A loop tyrosine flanked by a glutamate marks this site on a bacterial EfeO-type cupredoxin-like domain-containing protein. The site also includes a strand on which arginine, glutamate and lysine follow one another. The binders compared here are variants of an antibody Fv, with residues numbered sequentially along each chain. All structures are models, and every effect on binding is computed rather than measured.

Target sequence: MRNRFLPLFAALAIVGNVHAATPEAALAIKNHQFEPSELRVPAGQRIKLVVHNQDNTAEEFESHKMNREKVIPGGAKATIYIGPLKPGRYEFFGEYNEATAKGVVIAE

Starting Fv: VH: QVQLVQSGAEVKKPGSSVKVSCKASGYIFAYSRLSWVRQAPGQGLEYLGYIDPDDGSANYNDKFKGRVTITADKSTSTAYMELSSLRSEDTAVYYCARLSSSDTERQRVVWGQGTMVTVSS VL: DVVMTQSPLSLPVTLGQPASISCRSSQSLQNSNGTNLLYWFQQRPGQSPRRLIYKGSNRDSGVPDRFSGSGSGTDFTLKISRVEAEDVGVYYCMQKYGILITFGQGTKLEIK

The predicted pose of the binder on its target:
Amino acid sequence: MRNRFLPLFAALAIVGNVHAATPEAALAIKNHQFEPSELRVPAGQRIKLVVHNQDNTAEEFESHKMNREKVIPGGAKATIYIGPLKPGRYEFFGEYNEATAKGVVIAE
Amino acid sequence: QVQLVQSGAEVKKPGSSVKVSCKASGYIFAYSRLSWVRQAPGQGLEYLGYIDPDDGSANYNDKFKGRVTITADKSTSTAYMELSSLRSEDTAVYYCARLSSSDTERQRVVWGQGTMVTVSS
Amino acid sequence: DVVMTQSPLSLPVTLGQPASISCRSSQSLQNSNGTNLLYWFQQRPGQSPRRLIYKGSNRDSGVPDRFSGSGSGTDFTLKISRVEAEDVGVYYCMQKYGILITFGQGTKLEIK
Repeated sequence: MRNRFLPLFAALAIVGNVHAATPEAALAIKNHQFEPSELRVPAGQRIKLVVHNQDNTAEEFESHKMNREKVIPGGAKATIYIGPLKPGRYEFFGEYNEATAKGVVIAE
Repeated sequence: QVQLVQSGAEVKKPGSSVKVSCKASGYIFAYSRLSWVRQAPGQGLEYLGYIDPDDGSANYNDKFKGRVTITADKSTSTAYMELSSLRSEDTAVYYCARLSSSDTERQRVVWGQGTMVTVSS
Repeated sequence: DVVMTQSPLSLPVTLGQPASISCRSSQSLQNSNGTNLLYWFQQRPGQSPRRLIYKGSNRDSGVPDRFSGSGSGTDFTLKISRVEAEDVGVYYCMQKYGILITFGQGTKLEIK
């Protein structure tokens, strides 16, 4: 697919947002659930999570494995930095709605 | 070991401001919100608010009507609480605290040693 | 704001006798998983507060088993099965369900 666009250094020149060193991932909270419930992120890098709480009640992002907690007011967006993570699975949940608000970060 | 070390005692006149520092060590400063709590002599604990050092967002107890500002400097792992328009009833010990929800080594509750602020005319 | 109301505010107890402290909240502190976001702290004279109980009923590491927390929703109790001299101090309940933490007024425990 990419050999049609061939040139080796066109590849070097096309290392897109090279100054954007921090990979970004998006999460939403909607109906007391995280969307998506599974996030894949590069291992060994600091990750910028942007979490948008679309519910009108507060939620708390919590992960014991990532040692992270953050309260997100209803309607708010929050930035949560995580990692660098070793390869593996890192569960997270919503403290206020644990029965439904669950997810996992997969570092690979 | 997790520590929160606060700046020293202050004596202030009514109408002035005070800024108390809280230096964190032994954990990743950006990963947990840091709370400020005060206690007037002979009185109970009163919550002022918190900061999330990760993005600098803060939430305040409305009782202080915009007199409190909480900030953080990630480069020095230090949080600050500034209380303006001081009154005699602001005389209290001011604590910073990590008030974690669970009992793990990385999420254990930790209190600073407290900073006495005396407001007297 | 979530209002936390403790009773009694003053609790004189005979050494070796049980003690019980009530805490009520203006709204349920129970999350959807049944976990109560309520905490108990002890403040000995001249010291910073120390957490005893987290999430309603779990003892912190190093807290003697004579301390227990119980209750659910809006009504919570801290019990000391046999009061010892070192238990003198002020006891606070704290909620962490709302965006802002609130404390009860405190219960001063004294040996009579």

The first step is heavy D54F/D55Y/S100N. Heavy Asp54 forms a salt bridge with target Arg68 and a hydrogen bond to the Tyr81 backbone, heavy Asp55 pairs with target Lys70, and heavy Ser100 grazes target Glu69. Predicted binding is weaker than for the start. The complex cannot be modeled reliably, though losing acids that face basic residues is a plausible cause.

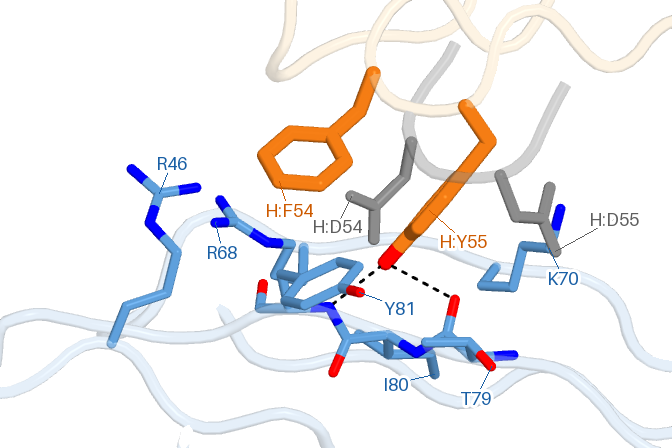
Heavy D54F/D55Y near target Arg68, Lys70 and Tyr81, with old side chains gray, new ones orange and target residues blue. Throughout, dashed lines are the polar contacts of just the one model drawn; the description keeps to bonds found in a majority of the models.

Heavy R33Y/D52Y/D54V replaces Arg33, which rests on target Val71, and Asp52 and Asp54, which pair with target Lys70 and Arg68. This variant is predicted to bind more weakly than the start. Its placement is also uncertain, and the loss of complementary charge may again be responsible.

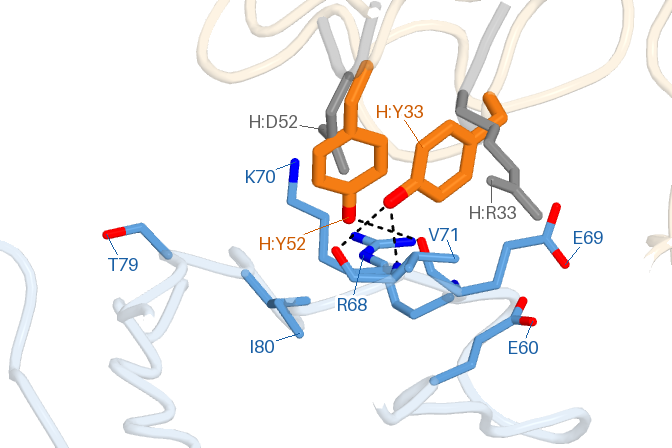
Heavy R33Y/D52Y beside target Glu60, Lys70 and Val71.

Heavy S32F/D54E changes Ser32, which only brushes target Arg68, and Asp54, that arginine's salt-bridge partner. Predicted binding is much stronger, and this becomes the running best. Heavy Phe32 lies against target Asn67 and Glu69. Heavy Glu54 bridges target Arg68 and Lys70, contacts Ile80 and Tyr81, and keeps the bond to the Tyr81 backbone. The ring probably fills empty space while the longer acid reaches farther, but their contributions cannot be separated.

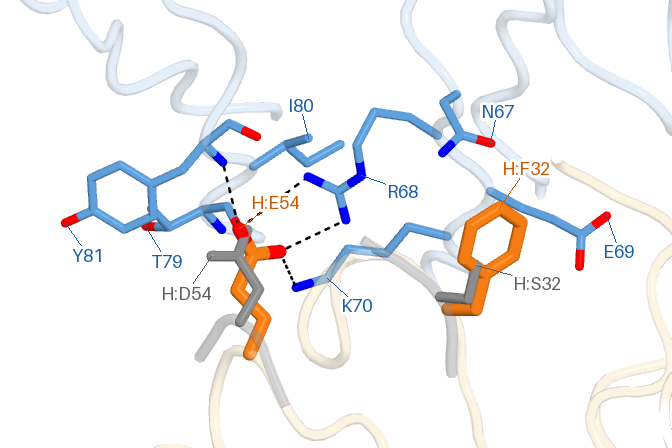
Heavy S32F/D54E with target Asn67 through Lys70, Ile80 and Tyr81.

Light S32V alters a serine at the fringe of the target loop from Tyr96 to Ala99. The swap is computed to be unfavorable. The valine meets target His32, while hydrogen bonds from light Asn31 to target Glu98 and heavy Ser101 to target Glu69 disappear. A branched, nonpolar group may shift the fit, at a cost that new contacts elsewhere do not repay.

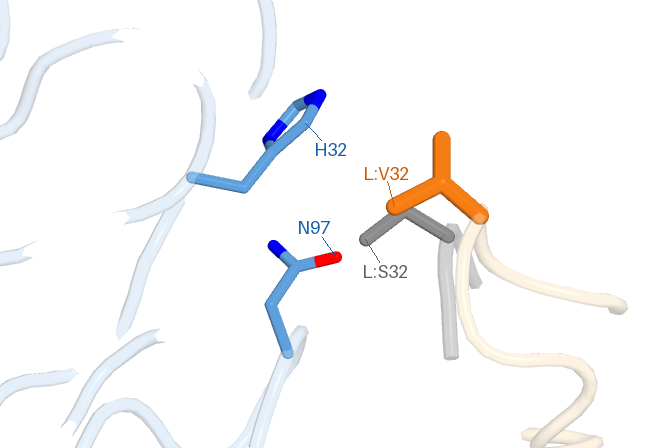
Light S32V near target His32 and Asn97, with the old binder superimposed on the new pose.

Next comes light N31D/K55L/Y97Q. Light Asn31 touches target Tyr96 and hydrogen-bonds to Glu98 and the Glu95 backbone; light Lys55 pairs with target Glu95; light Tyr97 skims target Tyr96. Predicted binding is far weaker than for the running best. No dependable pose emerges, but adding an acid and removing a base beside an acidic loop probably creates repulsion.

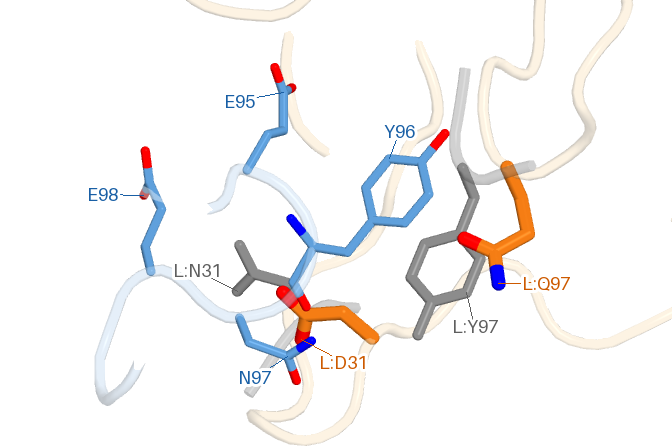
Light N31D/Y97Q beside the target loop from Glu95 to Glu98.

Heavy S101N is combined with light S32V. Heavy Ser101 hydrogen-bonds to target Glu69 and Glu95, while light Ser32 borders the target's Tyr96 loop. The pair is predicted to bind more weakly. Heavy Asn101 bonds to target Glu60 instead and leans on Glu95, and light Val32 again meets target His32. Since the valine is unfavorable alone, the asparagine's effect is unresolved.

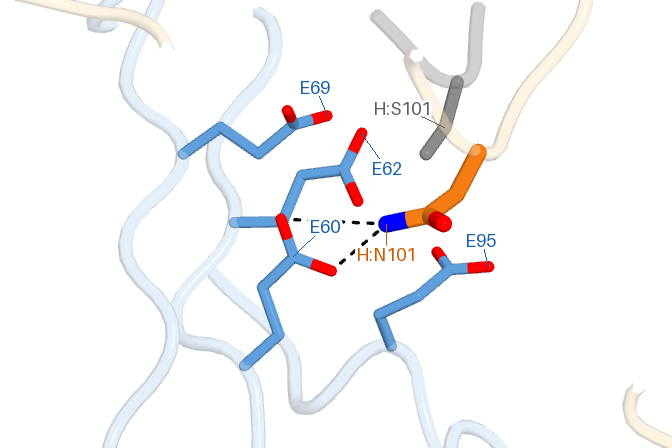
Heavy S101N among target Glu60, Glu62, Glu69 and Glu95.

The next step joins heavy R106S, at an arginine lying against target Asn67, with light L37F, at a leucine touching target Glu95 and Tyr96. Predicted binding is essentially unchanged, so neither swap is kept. Heavy Ser106 hydrogen-bonds to target Asn67, and light Phe37 retains the leucine's partners. Gains and losses elsewhere may cancel.

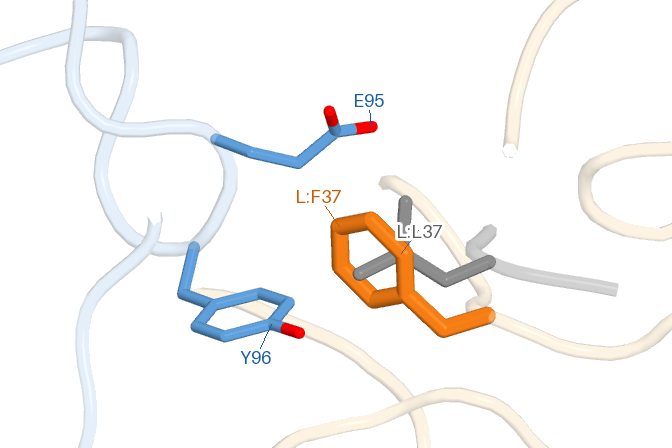
Light L37F against target Glu95 and Tyr96.

Heavy R33K and light I99N replace the arginine on target Val71 and an isoleucine on target Ala58 and Pro73. Together they are computed to be strongly unfavorable. Heavy Lys33 keeps its contact and adds salt bridges to target Glu60 and Glu69, but light Asn99 scarcely reaches target Ala58, and heavy Glu54 loses its packing against target Ile80 and Tyr81. Lost nonpolar contact may outweigh the new charge pairs, although neither swap is tested alone.

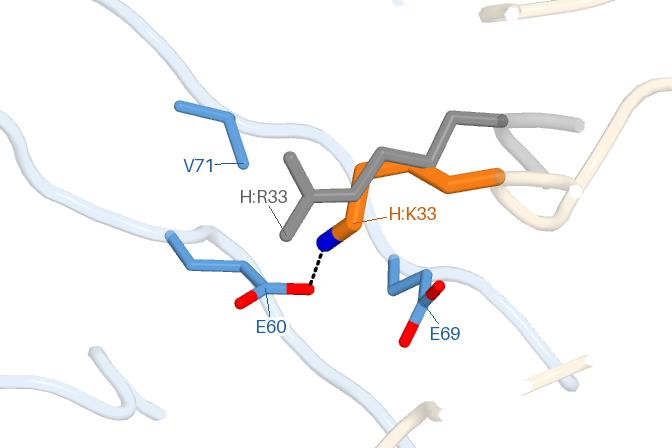
Heavy R33K with target Glu60, Glu69 and Val71.

Heavy Y31H changes a tyrosine that lies along target Arg68, bonds through its backbone to Arg68 and Glu69, and hydrogen-bonds to the Gly83 backbone. Predicted binding is weaker. Histidine keeps only the Arg68 contacts, and heavy Glu54 loses its bridge to target Lys70. The smaller ring probably cannot span the same surface.

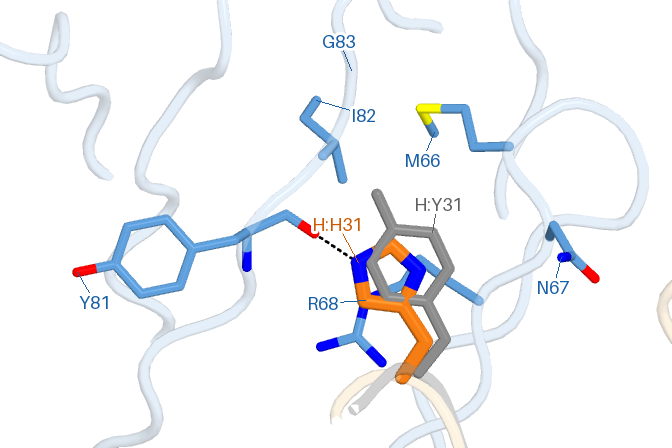
Heavy Y31H near target Arg68, Tyr81 and Gly83.

Heavy Y31K with light S32N/L37Y alters that same tyrosine, the serine bordering the target's Tyr96 loop, and the leucine on target Glu95 and Tyr96. The combination is predicted to bind more weakly. Light Asn32 gains hydrogen bonds to target Glu98, Ala99 and Thr100, and light Tyr37 to target Glu95, yet heavy Lys31 hardly engages the target. Lysine may be repelled by target Arg68, and new polar bonds often yield little because they replace bonds to water.

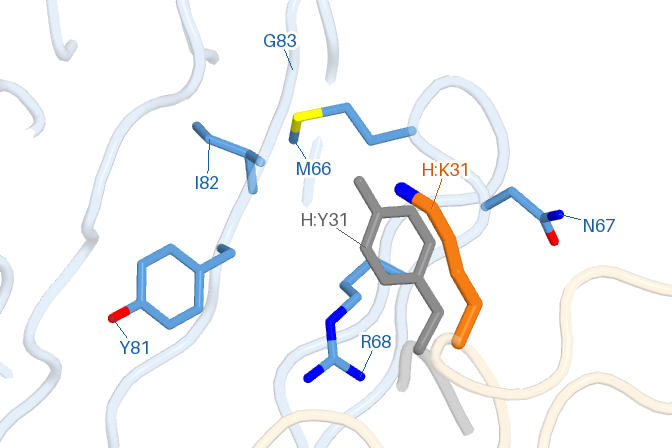
Heavy Y31K near target Met66, Asn67 and Arg68.

Heavy Y31F/D55K removes the hydroxyl from the tyrosine on target Arg68 and reverses the charge paired with target Lys70. The result is computed to be unfavorable. Heavy Phe31 still covers target Arg68 but lacks the tyrosine's hydrogen bonds, and heavy Lys55 makes only glancing contact with target Lys70 and Lys77. Either the missing hydroxyl or the like charges could explain it.

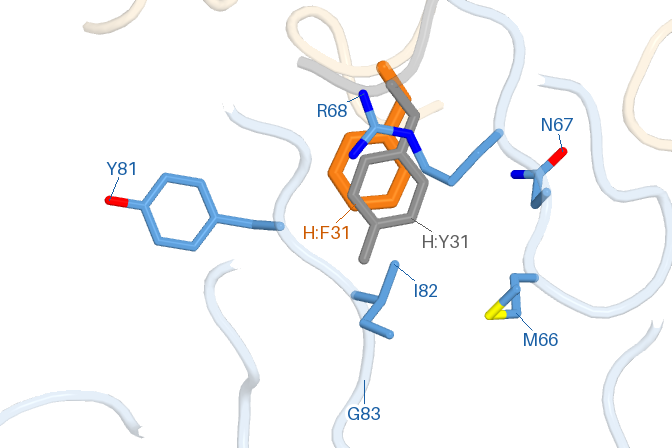
Heavy Y31F near target Arg68 and Gly83.

Light L37F is now made alone, at the leucine contacting target Glu95 and Tyr96. The variant is predicted to bind more tightly and becomes the running best. The ring keeps both partners, and light Tyr97 settles against target Tyr96, suggesting a snugger aromatic fit. By inference, heavy R106S offsets this benefit in the earlier pairing.

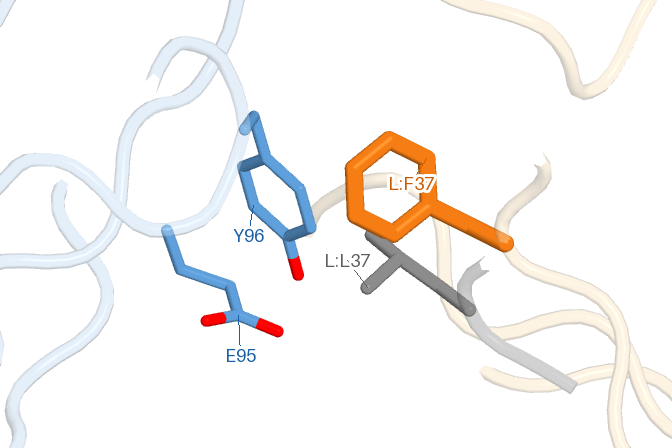
Light L37F beside target Glu95 and Tyr96.

Heavy S101T is tried with light N33S/G98P. In the running best, heavy Ser101 only grazes target Glu95, light Asn33 touches target Ala99, and the light Gly98 backbone bonds to target Tyr96. Predicted binding is stronger, and all three swaps are carried forward. Heavy Thr101 hydrogen-bonds to target Glu95, light Ser33 largely releases target Ala99, and light Pro98 preserves the backbone bond. Light Lys55 also gains a salt bridge to target Glu98. Proline may stiffen its loop in a suitable shape, but no single swap can be credited.

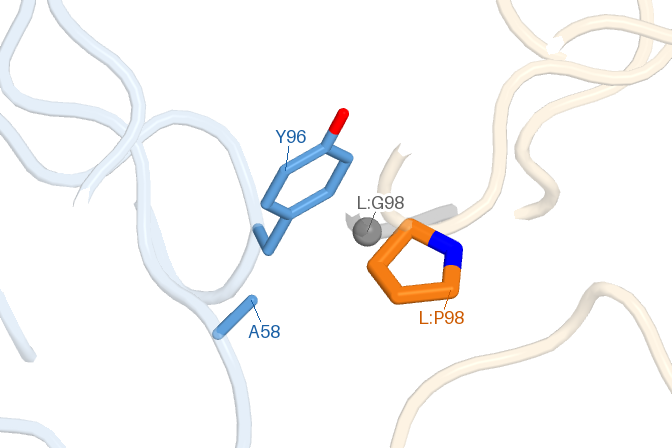
Light G98P with target Ala58 and Tyr96.

Heavy Y31D replaces the tyrosine that now rests on target Arg68 and shares a backbone hydrogen bond with target Glu69. Predicted binding is far weaker. Heavy Asp31 forms a salt bridge with target Arg68, but heavy Glu54 loses its own, and heavy Phe32 comes away from target Arg68 and Glu69. The new acid seems to compete for an already paired arginine while sacrificing aromatic packing.

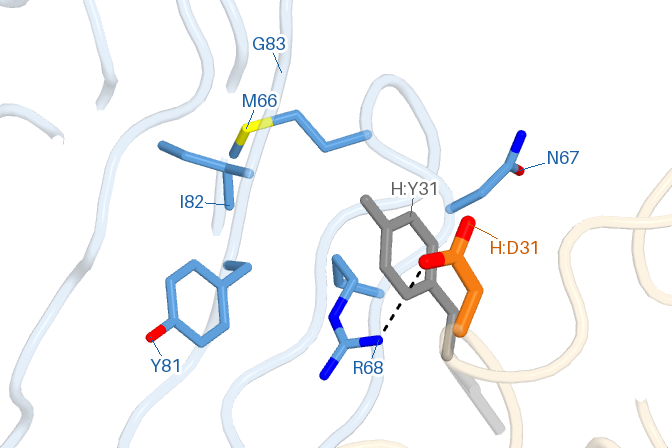
Heavy Y31D near target Asn67, Arg68 and Tyr81.

The best design overall carries heavy S32F/D54E/S101T and light N33S/L37F/G98P. Its interface is modeled with confidence, and it is predicted to bind far more tightly than the start.

Final Fv: VH: QVQLVQSGAEVKKPGSSVKVSCKASGYIFAYFRLSWVRQAPGQGLEYLGYIDPEDGSANYNDKFKGRVTITADKSTSTAYMELSSLRSEDTAVYYCARLSTSDTERQRVVWGQGTMVTVSS VL: DVVMTQSPLSLPVTLGQPASISCRSSQSLQNSSGTNFLYWFQQRPGQSPRRLIYKGSNRDSGVPDRFSGSGSGTDFTLKISRVEAEDVGVYYCMQKYPILITFGQGTKLEIK

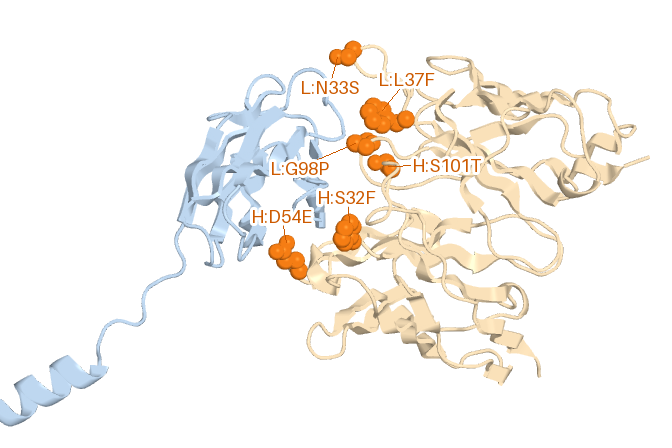
The final complex, with the target pale blue, the binder pale orange and side chains that differ from the start as orange spheres.

The predictions favor a binder that meets both the charged strand and the tyrosine loop with aromatic packing and complementary charge. Along target Asn67 to Lys70, this means tyrosine at heavy 31, phenylalanine at heavy 32, and acids at heavy 52, 54 and 55, with glutamate at 54. Around target Glu95 to Glu98, it means phenylalanine at light 37, a neutral amide at light 31, lysine at light 55, and threonine at heavy 101 together with proline at light 98. Light Ile99 and heavy Arg33 and Arg106 appear worth keeping, though many of these preferences rest on combined swaps. The models disfavor replacing heavy Tyr31, placing valine at light 32, removing the acids facing target Arg68 and Lys70, and trading close packing for extra polar contacts.